# Fitting an antibody to a charged face of an XRE family regulator

A protein surface that mixes acidic, basic and hydrophobic side chains poses a problem of placement: a binder must cover the oily patches while giving every charge it encloses a partner. Here the surface belonged to an XRE family transcriptional regulator from Bacillales, possibly a single domain of it, and the binder was an antibody Fv. All structures and effects below came from comparing computer predictions, not from measurement.

Target sequence: MPINGYPKFKSYLVEFGIRQEEVAEILGMSREKLNTILNGRRNADFSMSEIIVLADRFKWSPEDVDRIFFTQNVANMQR

Starting antibody: VH: EVQLQESGAELMKPGASVKISCKATGYTFSKYDMEWIKQRPGHSLEWIGEIILRHGKLYYNEKVKGKVTFTADASSNTAYMQLSSLTSEDSAVYYCARLSDGNNYWGQGTTLTVSS VL: DIELTQSPATLSVTPGDSVSLSCRASQSVDRFLHWYQQKSHESPRLLIKYISNRSSGIPSRFSGSGSGTDFTLSINSVETEDFGVYFCQQDSKSPYTFGGGTKLDIK

Structure prediction before any mutation:
Amino acid sequence: MPINGYPKFKSYLVEFGIRQEEVAEILGMSREKLNTILNGRRNADFSMSEIIVLADRFKWSPEDVDRIFFTQNVANMQR
Amino acid sequence: EVQLQESGAELMKPGASVKISCKATGYTFSKYDMEWIKQRPGHSLEWIGEIILRHGKLYYNEKVKGKVTFTADASSNTAYMQLSSLTSEDSAVYYCARLSDGNNYWGQGTTLTVSS
Amino acid sequence: DIELTQSPATLSVTPGDSVSLSCRASQSVDRFLHWYQQKSHESPRLLIKYISNRSSGIPSRFSGSGSGTDFTLSINSVETEDFGVYFCQQDSKSPYTFGGGTKLDIK
């Protein structure tokens, strides 16, 4: 589970002008639920199937997926 | 205001090649994908493929493999579709479109007529 | 390729009638089913995205429903500006495909 949500995904959305409501539409969830996941509240997380859907829709390489969803775990190792 | 302006109508002979342009204004060209769509008279729409400008990737409908080439020029905010070895089956209206990201913008269409 | 089959091919109605247009996919397209309107000599116009979400500026008389493989576009109280051809479209799997269209005519 990522700590503090998905800041790199939020940065990607801002960089490329992708609205959070479109992400919610792609995943079939409410904008409120998406915001909870993106900000890491209540231990909310994307499922692997949801990450796969996003990767397909946004045409991400495996390296993009790793950078966007998994490299924020590096922050837990900084001391 | 987002606008997609396509090049003008083309009258071509069989066997020739043609390059259709799509100039984008009103947004950051390199941040959005571009779709190309064919419509023969009286027929439905056919997806030709897409340029994923964000990541520099091209995807073609298998049915047009070897006939169509996509390019783009970021300095002029223009996407291009080249069709080669033209036949009468290529006579159609060709649209460029920005269909992703919750908004939907279409060019006005380029009519291509291929006749002997 | 995912085939989208629309029915009926032509639908003749009087303004004020309510109509339903069918789109059936050869395999599941999940929520990635969209509806377009095309009037003569015009570019297509997005009406409904993701099965049921109206695009910006689309009147509330247009609605979409369905799931998986069976989808419906409904027009409540058809107006004269609604005549034209309606296409469903999927972008669940490449190649993206369109249905054959339903022509909505004045009776």

The prefixes H: and L: mark the antibody's heavy and light chains, and residues without a prefix belong to the target. Numbering is sequential along each chain.

In the starting model, CDR-H2 lay against Y12, F16, F58 and K59, while the light chain covered the helical residues E25, I26 and R57. Each variant was built on the running best, initially the starting antibody, and compared with it.

## CDR-L1 and CDR-H3, on either side of R57

The verdict on L:F32->P was a large predicted loss. The CDR-L1 phenylalanine had rested on I26 and R57, and an aromatic ring suits both an aliphatic side chain and the flat face of an arginine. Proline has little reach and constrains the backbone. The variant had no reliable pose, so its contacts could not be read.

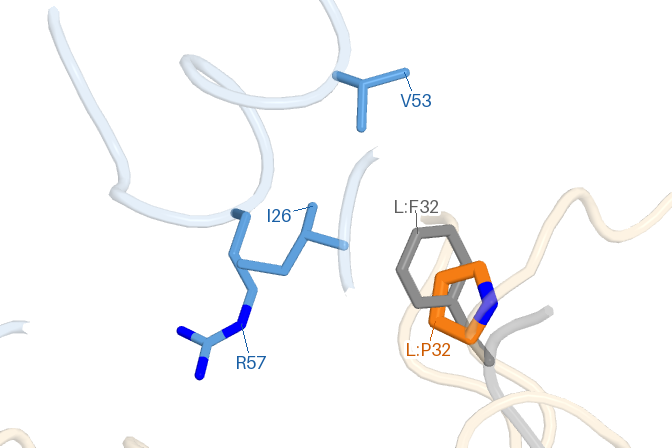
L:F32->P beside I26, V53 and R57, with the old side chain in gray, the new one in orange and target residues in blue. These views use one predicted model apiece and draw its polar contacts as dashes; only those that persist from model to model count as bonds in the text.

Carrying L:F32->L, the modelled complex appeared less stable than the running best. Leucine kept the hydrophobic character, yet again no dependable pose emerged. Bridging I26 and R57 seemed to require the size or flatness of the ring.

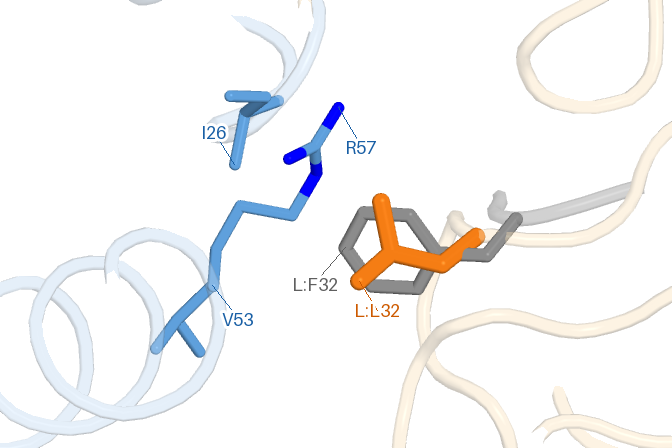
L:F32->L with I26, V53 and R57.

Against the target, the H:S100->R + H:D101->S form was predicted to perform better, and it became the running best. Both original CDR-H3 residues had only grazed E22, the aspartate also brushing I18. The new arginine hydrogen-bonded to the backbone of R57, although this put it near the positive charges of R57 and K59. The serine still grazed E22, and H:R54 gained packing on F58. The new bond may have helped, as may the removal of an acid beside E22, but the two swaps were not tested apart.

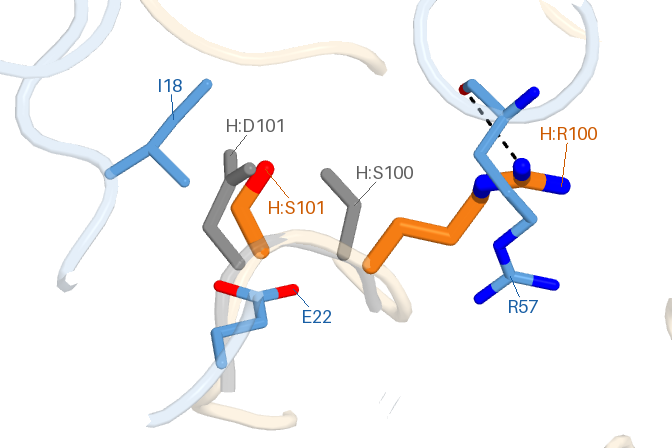
H:S100->R + H:D101->S with I18, E22 and R57.

## The rim around Y12 and K59

H:H55->I yielded a binder expected to grip the target far less firmly than the running best. This CDR-H2 histidine had hydrogen-bonded to Y12 and packed against both Y12 and W60. Isoleucine, which has no polar atoms in its side chain, made no lasting contact. The H:E50 salt bridge to K59, the H:K31 bond to the E15 backbone and the packing of H:R54 on F58 also vanished, suggesting that the histidine steadied a wider area.

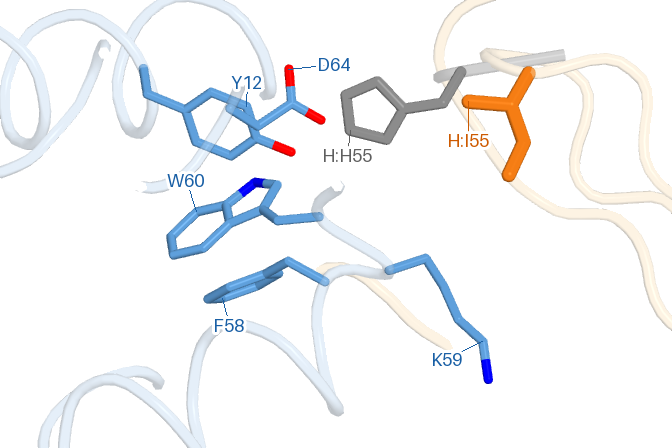
H:H55->I with Y12, F58, K59, W60 and D64.

For H:D33->E + L:S94->L, the computed verdict was a loss. Position H:33 in CDR-H1 made no persistent contact with either acid, and the CDR-L3 leucine merely brushed K59, where serine had made none. H:Y32 picked up contacts with F16, but the H:E50 salt bridge was lost, along with the packing of H:R54 on F58 and H:H55 on Y12. The added bulk apparently disturbed its neighbors while offering little itself.

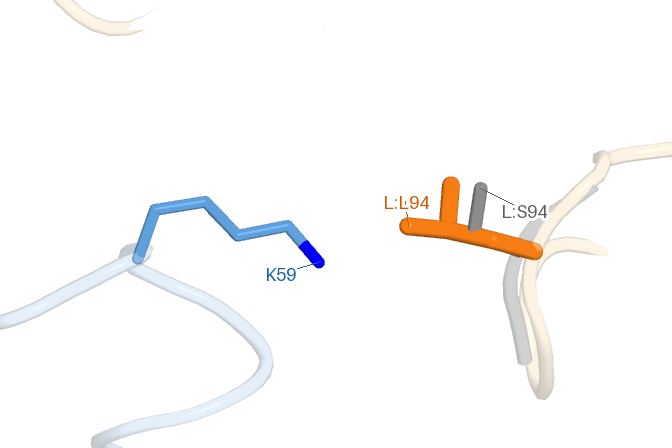
L:S94->L with K59.

## The light chain over E25, I26 and R57, and its CDR-H2 counterpart

With L:Y50->F + L:D91->W, the predicted complex looked much less stable than the running best. The CDR-L2 tyrosine had lain on E25 and I26 and hydrogen-bonded to R57. The CDR-L3 aspartate had held R57 through a salt bridge and a backbone hydrogen bond. Removing both the hydroxyl and the carboxylate took two polar partners from that arginine, which may explain why the antibody adopted a different pose. There the phenylalanine lay on L27 and G28, and the tryptophan scarcely reached V53.

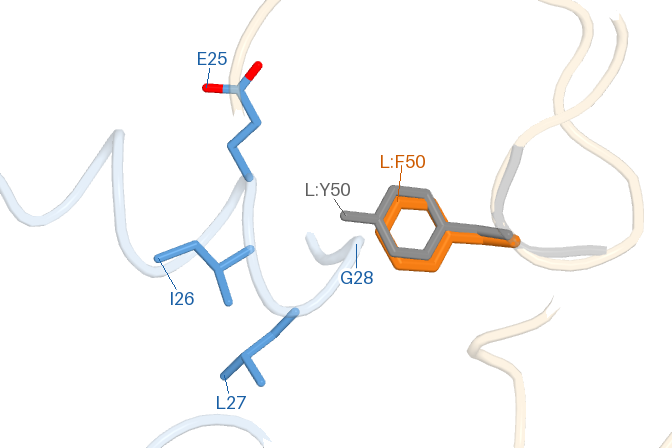
L:Y50->F with E25, I26, L27 and G28, the old binder laid onto the new pose.

The H:R54->I + L:Y50->R form performed far worse than the running best in the prediction. H:R54 had hydrogen-bonded to Y12 and the F58 backbone while packing on F16 and F58, a dual role that isoleucine cannot fill. The other swap put a positive charge where tyrosine had bonded to R57. No trustworthy pose was found, and the damage could not be divided between them.

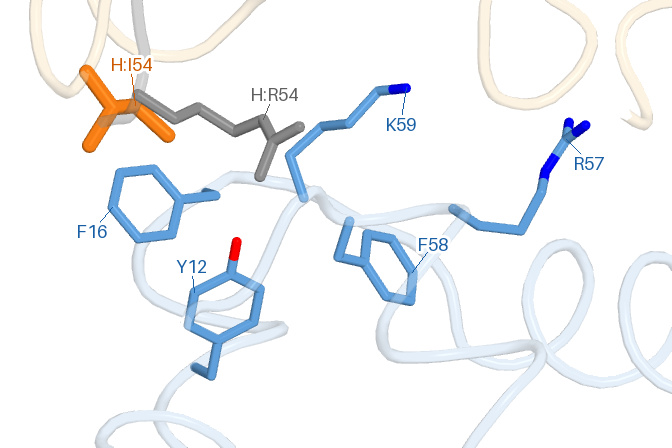
H:R54->I with Y12, F16, R57, F58 and K59, the variant laid onto the earlier design's pose.

L:F32->I gave a binder with a much weaker predicted grip. Isoleucine still packed on R57 but no longer on I26. Across the interface, H:H55 let go of Y12 and H:R54 lost its packing on F58. As with proline and leucine, a smaller, nonaromatic side chain seemed unable to replace the ring.

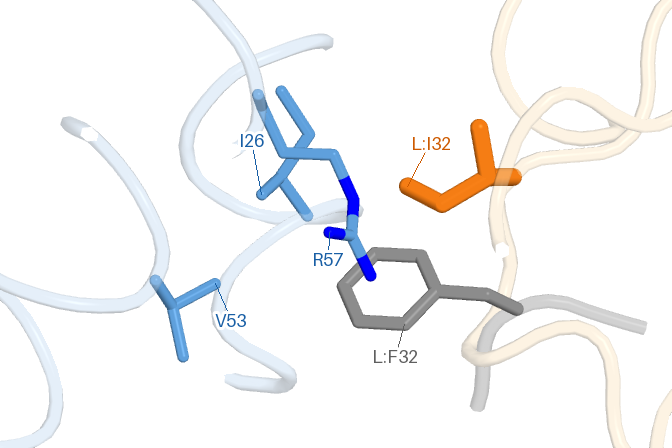
L:F32->I with I26, V53 and R57.

## The heavy-chain loops around K59 and R57

H:H55->I + L:S52->N was judged a predicted loss. Isoleucine gave up the histidine's contacts with Y12 and W60 and only skimmed K59, which lost its contacts with H:E50, H:I52 and H:K57. L:K49 gained packing on E25, but neither residue at L:52 in CDR-L2 engaged the target. The contacts did not explain why this loss was milder than that from H:H55->I alone.

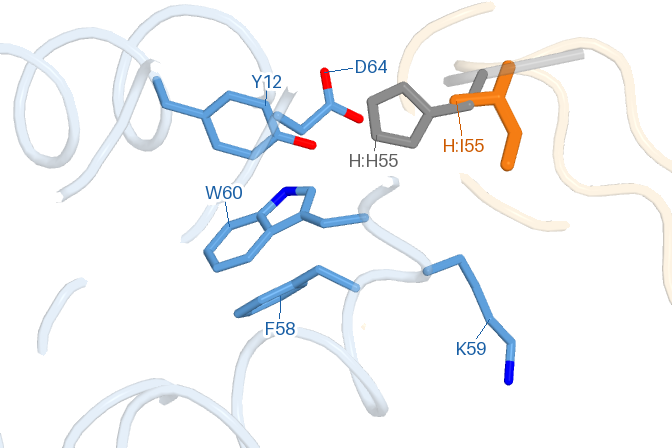
H:H55->I with Y12, F58, K59, W60 and D64.

Carrying H:I52->D + H:R100->H, the complex appeared far less stable in the model, which offered no convincing pose. H:I52 had packed against K59. An aspartate might in principle pair with lysine, but it offers little surface for the lysine's hydrocarbon stem. Histidine, meanwhile, lacks the reach of the arginine that had bonded to the R57 backbone. Either change could have been responsible.

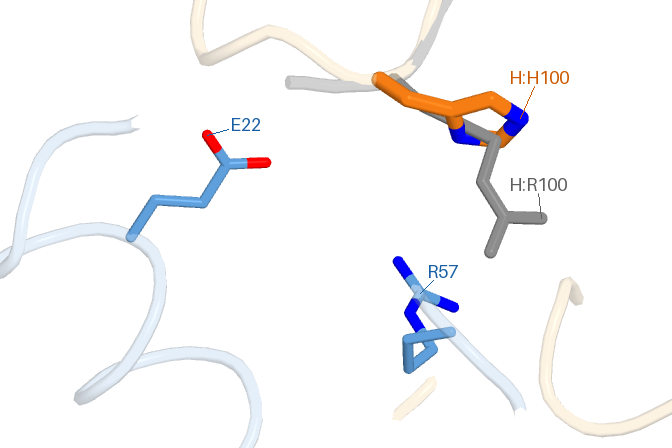
H:R100->H with E22 and R57, the variant laid onto the earlier design's pose.

Against the target, H:I52->L + L:F32->P was computed to do far worse than the running best. Leucine preserved the packing on K59, whereas proline lost I26 and hardly met R57. New packing by H:Y32 on G17 and L:K49 on E25 came with the loss of CDR-H2 contacts to Y12, F58 and the K59 backbone. Proline was the likelier cause, having been very costly alone.

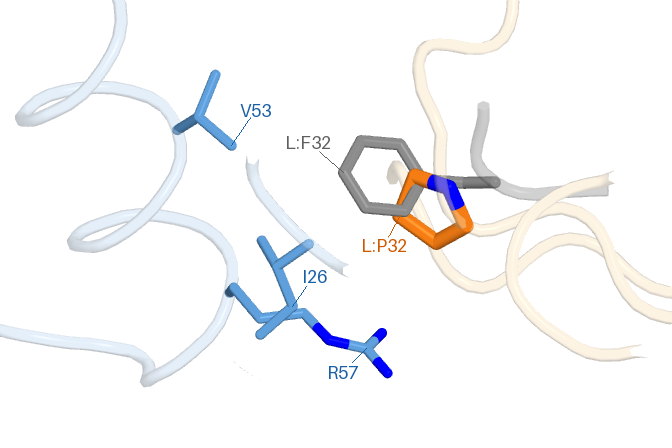
L:F32->P with I26, V53 and R57.

H:L99->K yielded a binder predicted to grip the target more firmly, and it became the running best, retaining the two earlier CDR-H3 swaps. Leucine had made no stable contact, and lysine only brought a like charge near R57, which could hardly explain a gain. Its neighbor changed more. H:R100 left R57, hydrogen-bonded to the backbones of F16 and G17, and packed on E22, with which it formed a salt bridge. Although L:Y50 lost its bond to R57, the lysine probably helped indirectly by steering the arginine toward more suitable partners.

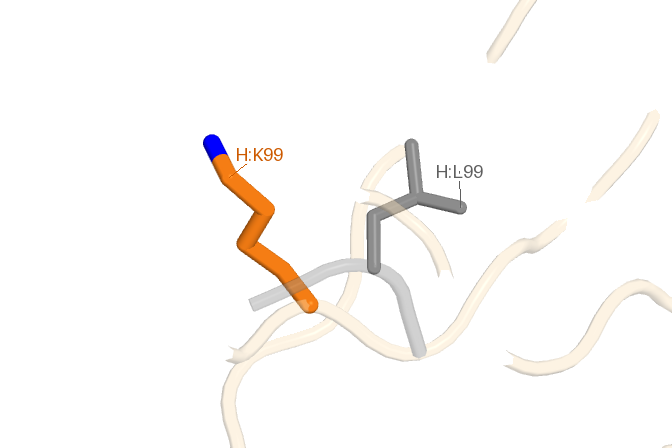
H:L99->K, with no target residue close enough to be drawn.

## CDR-L1 together with neighboring loops

The predicted verdict on L:D30->N + L:F32->L was a loss. The asparagine just reached V53, where aspartate had made no regular contact, and leucine kept I26 but released R57. H:S101 and L:Y50 gained hydrogen bonds to E22, and the H:R100 backbone gained one to R57. Against this, the L:K49 salt bridge to E25, the L:D91 backbone bond to R57 and the packing of H:H55 on W60 disappeared. The new bonds apparently did not compensate.

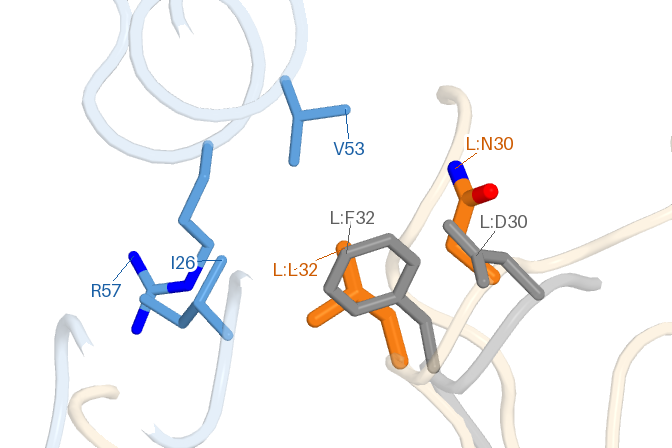
L:D30->N + L:F32->L with I26, V53 and R57.

With H:H55->I + L:F32->L, the modelled complex seemed far less stable than the running best. The histidine had engaged Y12, W60 and the F58 backbone, while its replacement only brushed K59. Leucine retained just a glancing contact with I26. H:R100 gained contacts with I18 and R57, but H:K57, L:N53 and L:D91 lost hydrogen bonds. Each swap had been unfavorable alone, and together they appeared to loosen both sides of the interface.

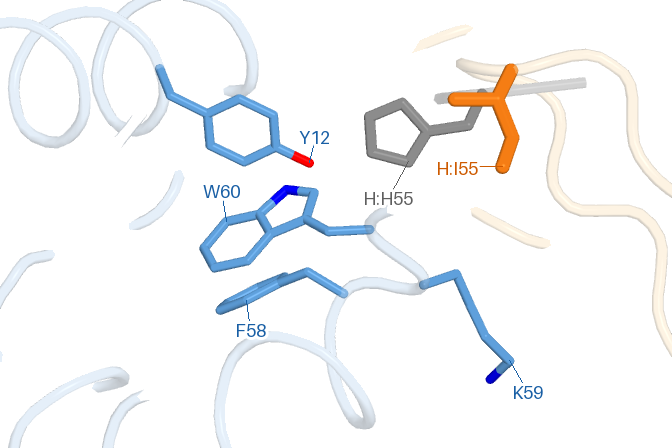
H:H55->I with Y12, F58, K59 and W60.

The H:D33->E + L:F32->L form fared far worse than the running best in the prediction. This time the longer acid reached R57 and formed a salt bridge, but L:D91 lost both its salt bridge and its backbone bond to that residue. Leucine packed only on I26, H:H55 left W60, and the charge of H:R54 came near R57. The new ion pair thus seemed to replace an old one rather than add to it.

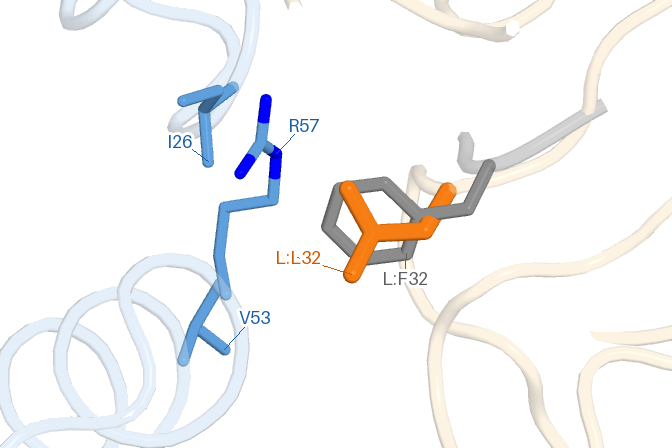
L:F32->L with I26, V53 and R57.

H:R54->S + L:F32->Y produced a binder expected to hold the target much less firmly. Tyrosine kept the ring on R57 and traded packing on I26 for a hydrogen bond to its backbone. Serine lost the arginine's bonds to Y12 and F58 and only grazed F16. H:R100 gained packing on I18, but H:H55 lost Y12 and W60. The contacts pointed mainly to the serine, though tyrosine was never tested alone.

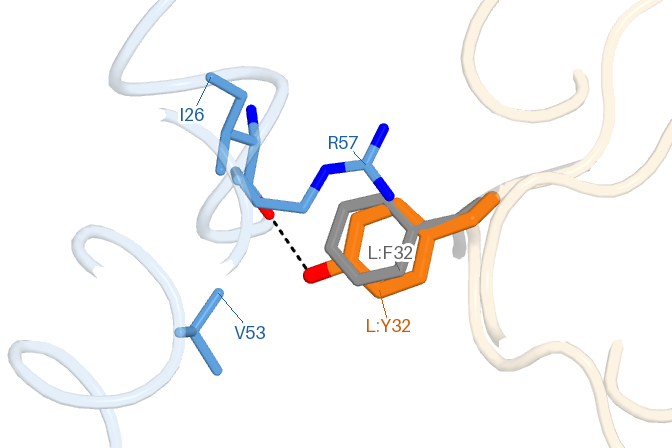
L:F32->Y with I26, V53 and R57.

## CDR-H1 at the edge of the site

For H:K31->M + L:Y50->R, the verdict was a computed loss. Methionine preserved the lysine's packing on F16 but not its hydrogen bond to the E15 backbone. Arginine packed on E25 and I26 as tyrosine had, and added a salt bridge to E25. However, the framework residue L:K49 lost its own bridge to that glutamate, suggesting another exchange of partners. Packing by H:H55 on W60 and L:R31 on G28 also went.

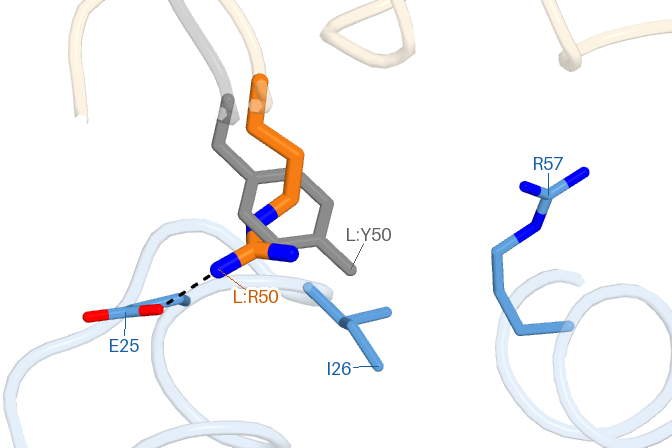
L:Y50->R with E25, I26 and R57.

Carrying H:K31->R + L:D91->Q, the predicted complex appeared less stable than the running best. The arginine lost the lysine's contacts with E15 and F16 and sat near the like charge of R19. Neutral glutamine could not keep the salt bridge to R57 and only brushed R57 and V53. The pose shifted, taking H:R54 from Y12, F16 and F58 over to G17, I18 and E22. One or both original residues probably helped hold the antibody in register.

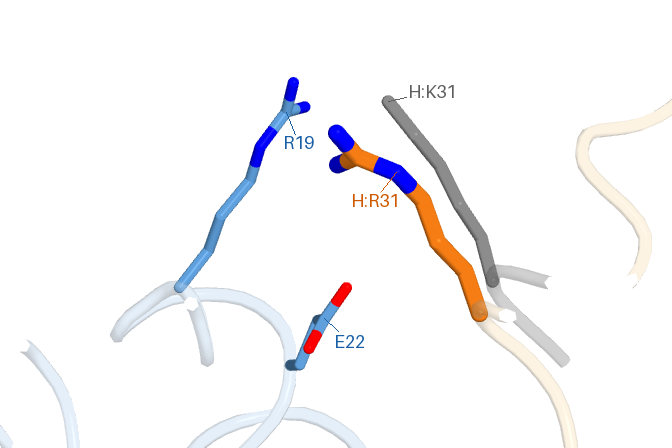
H:K31->R with R19 and E22, the old binder laid onto the new pose.

## What the target asks of a binder

The best design overall carried H:L99->K + H:S100->R + H:D101->S. It was predicted to be far better than the starting antibody, although its modelled interface was only moderately confident.

Final antibody: VH: EVQLQESGAELMKPGASVKISCKATGYTFSKYDMEWIKQRPGHSLEWIGEIILRHGKLYYNEKVKGKVTFTADASSNTAYMQLSSLTSEDSAVYYCARKRSGNNYWGQGTTLTVSS VL: DIELTQSPATLSVTPGDSVSLSCRASQSVDRFLHWYQQKSHESPRLLIKYISNRSSGIPSRFSGSGSGTDFTLSINSVETEDFGVYFCQQDSKSPYTFGGGTKLDIK

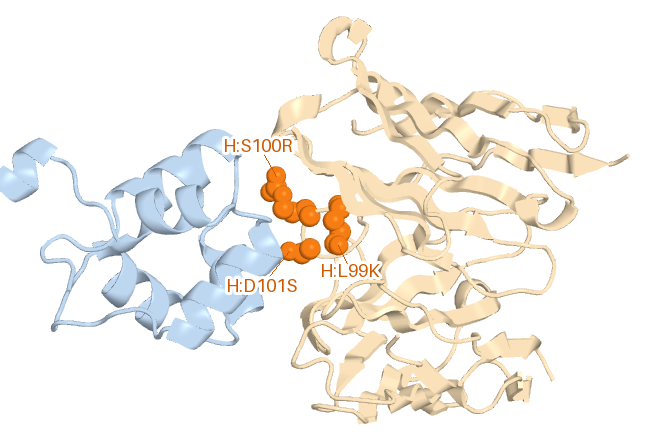
The whole final complex, with the target in pale blue, the binder in pale orange and the side chains that differ from the start as orange spheres.

The predictions favored an aromatic ring at L:32 spanning I26 and R57, and histidine at H:55 to bond to Y12 while packing on Y12 and W60. Single swaps supported both choices. Evidence from paired swaps also favored arginine at H:54 against Y12, F16 and F58, aspartate at L:91 opposite R57, tyrosine at L:50 over E25 and I26, and lysine at H:31 beside E15 and F16. In the best model, K59 had a hydrophobic neighbor in H:I52 and an acidic partner in H:E50, while L:K49 paired with E25.

The predicted gains came from CDR-H3, where the favored sequence was basic at H:99 and H:100 and small and neutral at H:101, with the arginine reaching E22 and the backbones of F16 and G17. The predictions argued against aliphatic replacements for the rings at L:32 and H:55, against stripping R57 of its acidic partner, and against adding charges that merely take over an existing salt bridge.